User: The target is the PH domain of mouse RalGPS2: AVTIQGVLRRKTLLKEGKKPTVASWTKYWAALCGTQLFYYAAKSLKATERKHFKSTSNKNVSVVGWMVMMADDPEHPDLFLLTDSEKGNSYKFQAGSRMNAMLWFKHLSAACQ

The starting binder is a nanobody: EVQLVESGGGLVQPGGSLTLSCAASGFTFRTLVDAWYRQAPGKKRELVAGIASNGVARYDDSVKGRFTISRDNAKNSVYLQMNSLRAEDTAVYYCARWIVDRGDGAAIVWGQGTLVTVSS

Co-folded model of the target and the binder:
């Protein structure tokens, strides 16, 4: 059963302990089911534009043991952070509104336990 | 440049306790996570405990209930209280700090490690 789902934009801050070569925002339809976070290619106007298409197949990851934090950025109140300290990955997420970010924070906090 | 220095390691009997300290120096624009990792001979480095900037702590299942991570922001220091030590806890312990620079870049800074030996 899906706990929460919706559009999220993600930026990778660290990948396996290292800065990624290119760090840009990628739009996903994300779904949290139990402790599994799923990413799907988001429906958008960009998905219909051939030159900017960046397809992501369905993929999922367990968030058990990860840490979630509100970003506490007054200029962008819809940001939260998700960090996997074991593999060395860290991500910034944009949820579109502060309410959505707080809902994702609440449910991810429970799932990361 | 951020530097981390661990201390407090040593030889201890099974069932004993130790407190590890990690003193940080240098400028950090923003810290995301402070963590302790350990590496036993012939094994890969593994996460022991982490504490996020908002104070939330997480532990590996093998140490839950026995180890406690804490942070003292005034001293820019991170601690690992280790109780009920077992031979399996023998390892070099490293502190690590996950930082973000002003340009939204991120890095992990590592200490040099402190040895903990648990033996009868």

Where does it sit?

Reply: It covers target strands bearing Leu13, Leu14, Met67, Met69 and Thr83, plus the loop around Ser85, with Lys11 and Lys92 supplying positive charge. Numbering is sequential along each chain, not an antibody scheme. Every structure and change in binding here is computed rather than measured.

User: Binder Arg58 lies against target Gly65 and Met67, and binder Asp104 forms salt bridges with target Lys11 and Lys92. Assume R58K/D104I is introduced. Is binding predicted to drop?

Reply: Yes, it is predicted to drop, and no reliable pose emerges. Isoleucine cannot pair with the lysines, a plausible cost, though neither mutation is isolated.

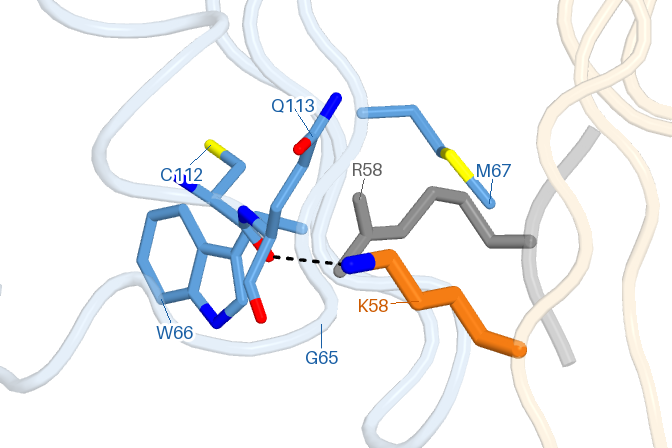
R58K is shown near target Gly65 and Met67, with the old side chain gray, the new one orange and target residues blue. Only one of the repeated predictions is pictured each time, with dashes for its possible hydrogen bonds; the text follows the consensus of the predictions, so the two can differ.

User: In CDR3, Trp98 contacts target Leu14, Thr83, Ser85, Gly88 and Ser90, while binder Ala107 grazes target Leu14. Does W98F/A107R leave binding better or worse?

Reply: Far better, by prediction, so this becomes the parent sequence. Phe98 keeps those contacts except Ser90, and Arg107 still only grazes Leu14. Binder Asp104 gains target Leu13, and binder Ile108 gains target Gly17. The smaller ring may fit more comfortably, but this step cannot divide the credit.

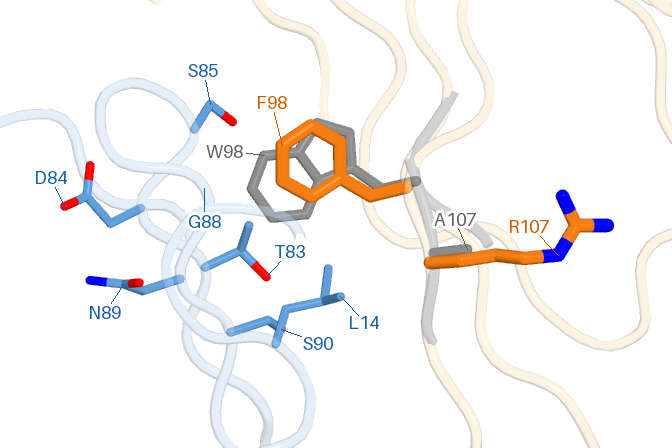
W98F/A107R is shown with target Leu14, Thr83, Ser85 and Gly88.

User: Leu32 in CDR1 rests on target Met69, and binder Phe98 on the target's Leu14 and Ser85 patch. Is L32I/F98W likely to strengthen binding?

Reply: No, it is predicted to weaken it greatly. Ile32 adds target Leu81 and Trp98 adds target Ser90, but other contacts vanish, including binder Asn54's hydrogen bond to the target Val68 backbone. The binder may sit slightly differently.

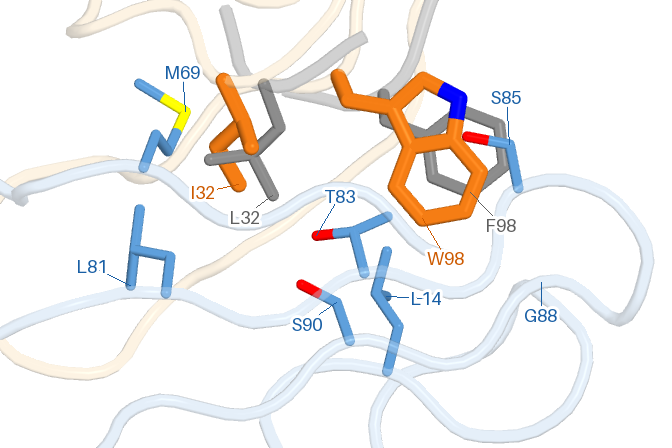
L32I/F98W is shown with target Leu14, Met69, Leu81 and Ser85.

User: Is F98W alone, on that same patch, predicted to bind more strongly?

Reply: No, it appears to bind far more weakly. Trp98 reaches target Ser90, but binder Val33, Asn54 and Ile108 lose contacts with target Thr83, Val68 and Gly17, respectively. This isolates a preference for phenylalanine, perhaps because the bulkier indole displaces other parts of the interface.

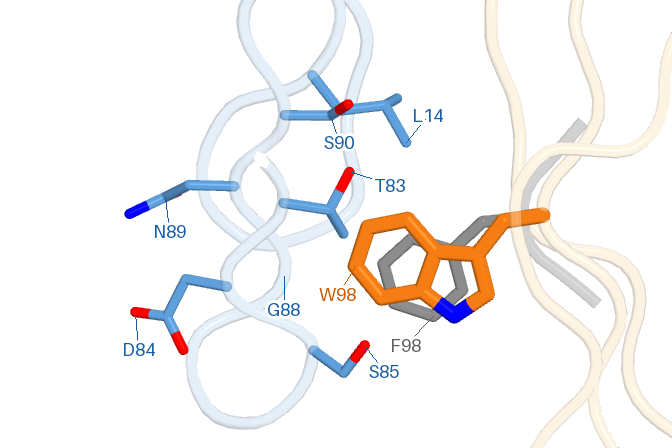
F98W is shown with target Leu14, Thr83, Ser85 and Ser90.

User: Arg58 in CDR2 now touches target Met67 and Gln113 and hydrogen-bonds to the target Cys112 backbone. With R58N, is binding predicted to drop?

Reply: Yes, sharply, and the modelled placement is uncertain. Asparagine is probably too short to lie along the methionine and still reach a hydrogen-bond partner.

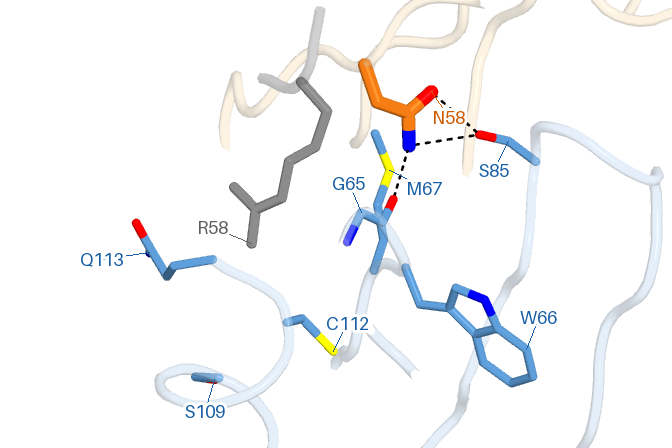
R58N is shown with target Met67, Cys112 and Gln113.

User: Val56 in CDR2 only brushes target Met67. Tell me whether V56T binds better or worse than the parent sequence.

Reply: Far worse in the prediction, with no dependable pose. Threonine swaps a methyl for a hydroxyl, but so faint a contact does not explain the loss.

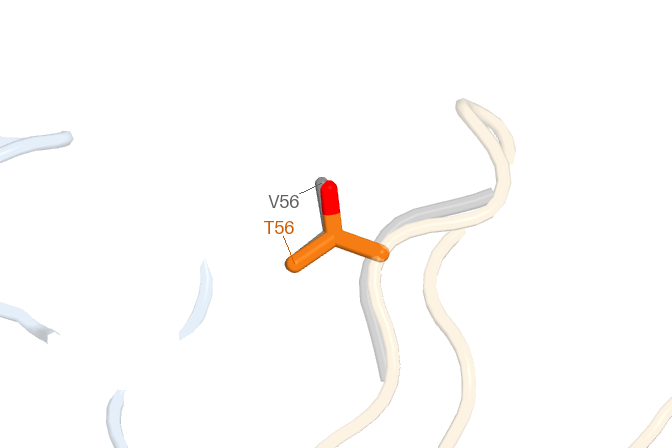
V56T is shown laid onto the parent sequence's pose.

User: Binder Arg107 grazes target Leu14, and binder Ile108 sits against target Gly17. Is R107Y/I108A likely to strengthen binding?

Reply: No, predicted binding falls steeply, and the pose is unresolved. Losing either the charge or the isoleucine's bulk could be responsible.

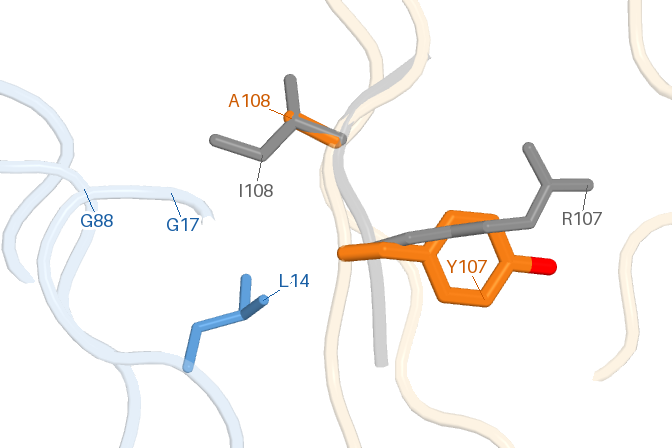
R107Y/I108A is laid onto the parent sequence's pose beside target Leu14, Gly17 and Gly88.

User: Arg30 in CDR1 hydrogen-bonds to the backbone of target Met70 and Ala71 and leans on the latter. Is the R30K variant predicted to bind more strongly?

Reply: No, it appears much weaker. Lys30 touches target Ala71 and Leu81 but makes neither hydrogen bond, and binder Asn54 loses its own. Charge alone seems insufficient: arginine's guanidinium offers several donors across a broad, flat tip.

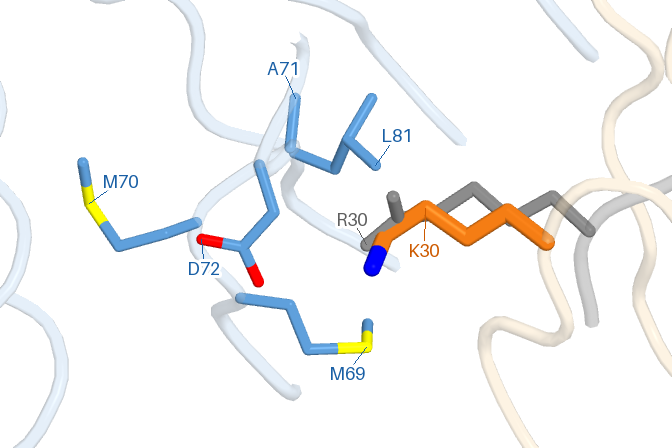
R30K is shown with target Met70, Ala71 and Leu81.

User: Assume R30Y/V33T replaces that same arginine along with binder Val33, which contacts target Met67 and Thr83. Is binding predicted to drop?

Reply: Yes, a large drop is predicted, without a trustworthy pose. Removing the guanidinium and putting a hydroxyl beside methionine could both hurt.

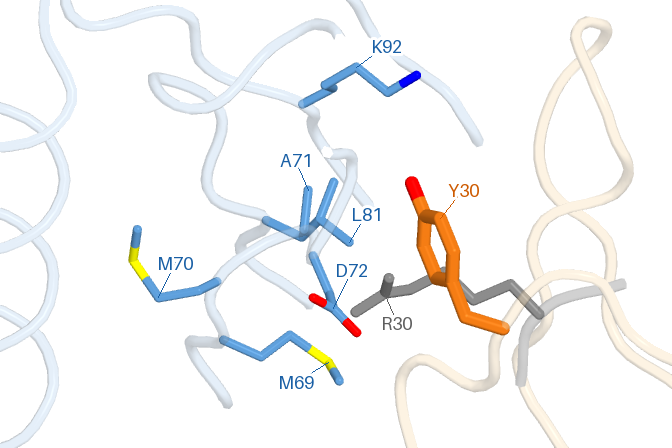
R30Y is shown with target Met69, Met70 and Ala71.

User: Gly50 and Ile51 in CDR2 hardly reach target Met67. Does G50Y/I51R leave binding better or worse?

Reply: Far worse, as modelled, and no placement is convincing. Tyrosine may crowd the space glycine leaves, or arginine may disturb the nanobody's own packing.

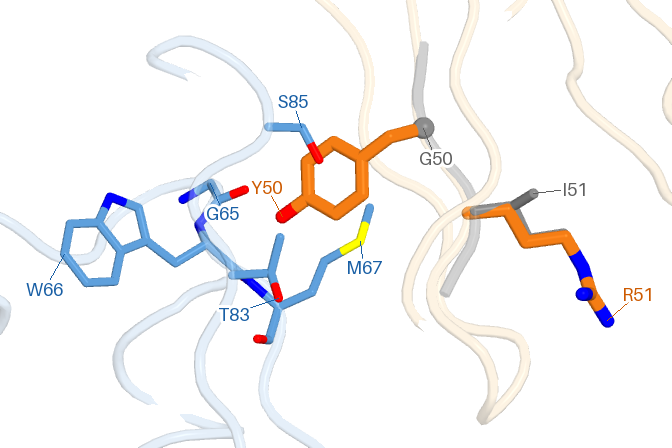
G50Y/I51R is laid onto the parent sequence's pose near target Met67, Thr83 and Ser85.

User: Ala57 in CDR2 has no lasting target contact. Is A57I likely to strengthen binding?

Reply: Yes, predicted binding improves, and this becomes the parent sequence. Ile57 only skims target Met67, while binder Asn54 gains packing against target Met69. The branched side chain may help indirectly by steadying CDR2.

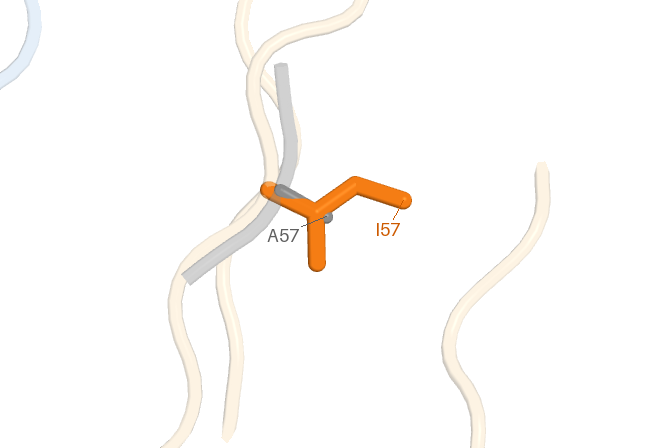
A57I is shown with no target residue close enough to draw.

User: Binder Phe98 still contacts target Leu14, Thr83, Ser85 and Gly88. In this background, is F98W predicted to bind more strongly?

Reply: No, it again appears far weaker. Trp98 adds target Ser90 and binder Ile108 gains target Leu14, but binder Val33 loses target Thr83 and binder Asp104 loses target Leu13. The larger ring still seems a poorer fit.

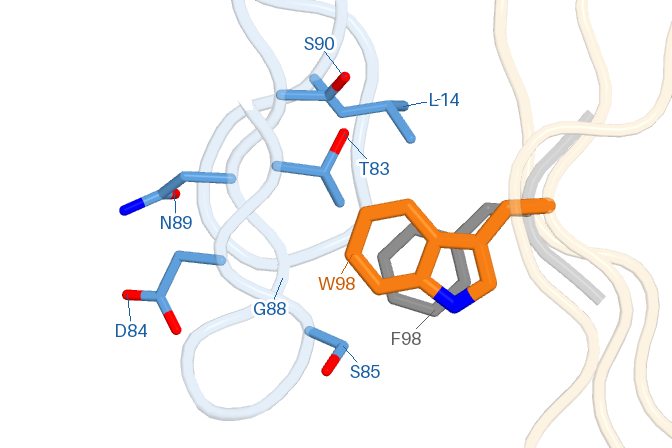
F98W is shown with target Leu14, Thr83, Gly88 and Ser90.

User: Assume F98W/G105Y, which pairs that mutation with one at CDR3's Gly105, a residue with no steady target contact. Is binding predicted to drop?

Reply: Yes, it is predicted to drop. Tyr105 meets target Lys19 and Trp98 adds target Asn89 and Ser90, but the same Thr83 and Leu13 contacts go, as does binder Ile108's with target Gly17. The tyrosine may partly offset the tryptophan's cost.

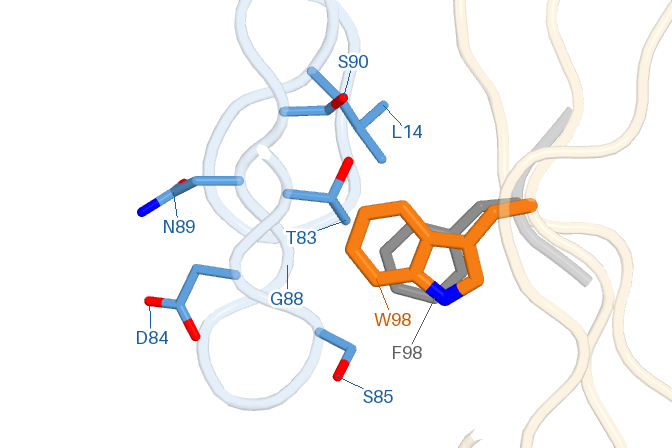
F98W is shown with target Leu14, Ser85, Asn89 and Ser90.

User: Binder Arg30 now hydrogen-bonds to the target Ala71 backbone, and binder Leu32 rests on target Met69. Tell me whether R30K/L32V binds better or worse.

Reply: Much worse, by prediction. Val32 keeps the methionine contact, but Lys30 only brushes its target neighbours. The missing hydrogen bond is a likely cause, as with R30K alone.

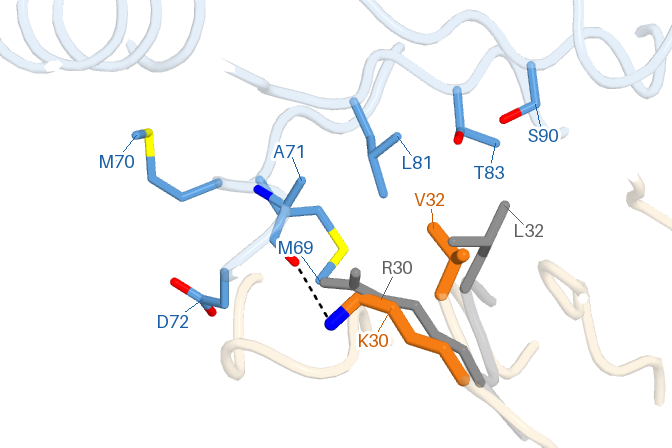
R30K/L32V is shown with target Met69, Ala71, Asp72 and Leu81.

User: Binder Arg107 makes only glancing contact with target Leu14. Is R107L likely to strengthen binding?

Reply: No, it is expected to weaken it greatly. Leu107 lies against target Lys19, which also gains a salt bridge from binder Asp101, while binder Asp104 loses target Leu13. CDR3 may rearrange, but the contacts do not clearly explain the drop.

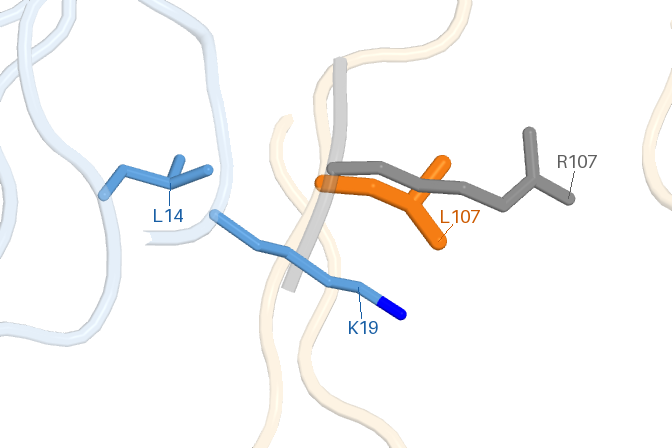
R107L is shown with target Leu14 and Lys19.

User: Returning to binder Arg30 and its bond to target Ala71, is the R30S variant predicted to bind more strongly?

Reply: No, it appears far weaker. Ser30 holds no steady target contact, probably because it is too short to span the gap.

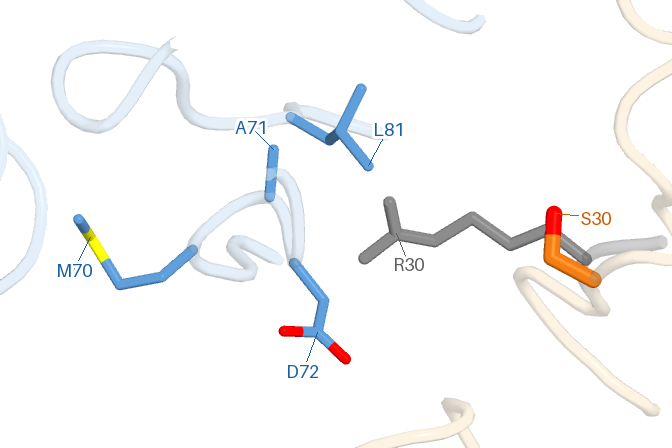
R30S is shown with target Met70, Ala71 and Asp72.

User: Asn54 in CDR2 bonds to the target Val68 backbone and lies against target Met69. Assume N54S is introduced. Is binding predicted to drop?

Reply: Yes, a steep drop is predicted. Ser54 scarcely reaches either residue, suggesting that the longer amide is needed for the hydrogen bond.

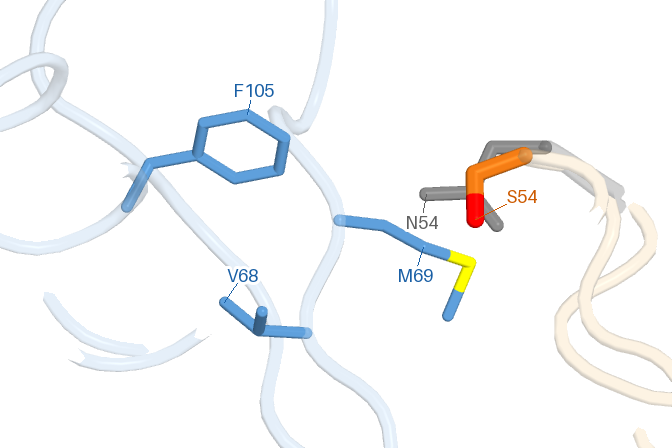
N54S is shown with target Val68, Met69 and Phe105.

User: Binder Val33 contacts target Met67 and Thr83, and binder Arg58 contacts target Gly65 and Met67. Does V33P/R58L leave binding better or worse?

Reply: Worse, as predicted in a different pose. Both new residues meet target Met67 and Met69, with Pro33 also on target Phe105 and Leu58 on target Thr83. These nonpolar side chains may favor another arrangement on the methionines, though their effects cannot be separated.

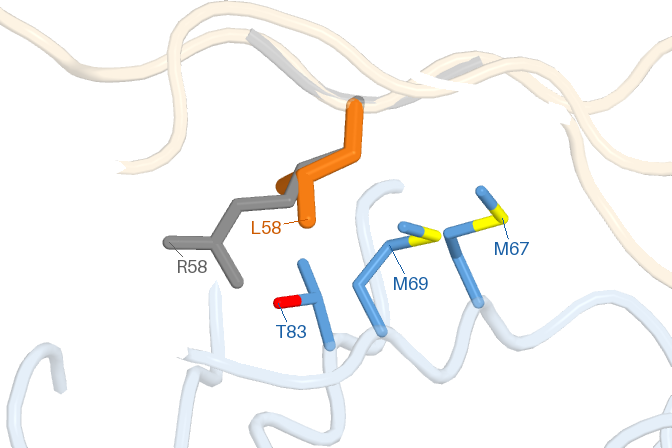
R58L is shown with target Met67, Met69 and Thr83, the old binder laid onto the new pose.

User: Which design is best overall?

Reply: The one carrying A57I/W98F/A107R, which has a confidently modelled interface and is predicted to bind far better than the start: EVQLVESGGGLVQPGGSLTLSCAASGFTFRTLVDAWYRQAPGKKRELVAGIASNGVIRYDDSVKGRFTISRDNAKNSVYLQMNSLRAEDTAVYYCARFIVDRGDGARIVWGQGTLVTVSS

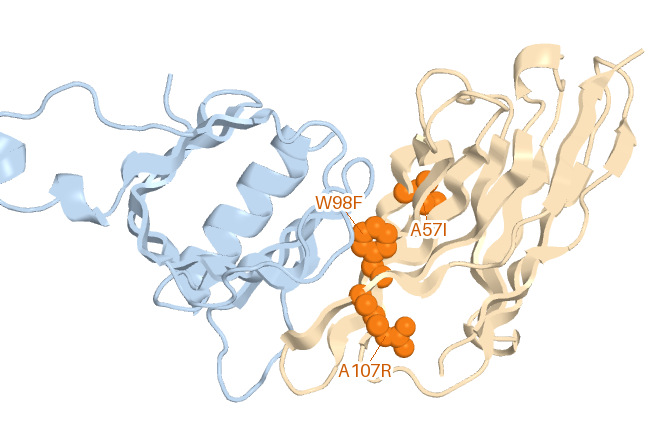
The whole complex is shown with the target pale blue, the binder pale orange and the side chains changed by A57I/W98F/A107R as orange spheres.

User: What does this target want from a binder?

Reply: The predictions favor modest nonpolar side chains, binder Leu32, Val33 and Ala52, over target Met67 and Met69, with the long binder Arg58 alongside. They favor hydrogen bonds to the target backbone from Arg30 and Asn54, and phenylalanine at binder position 98 against target Leu14 and the Ser85 loop. Framework Tyr37 and Leu47 also hold that loop, and binder Asp104 pairs with target Lys11 and Lys92, though none of these three is tested alone.

Binder Val56, Ile57 and Arg107 are preferred despite little direct contact. The predictions argue against tryptophan at binder position 98, shorter side chains at 30, 54 or 58, and treating lysine as a stand-in for Arg30.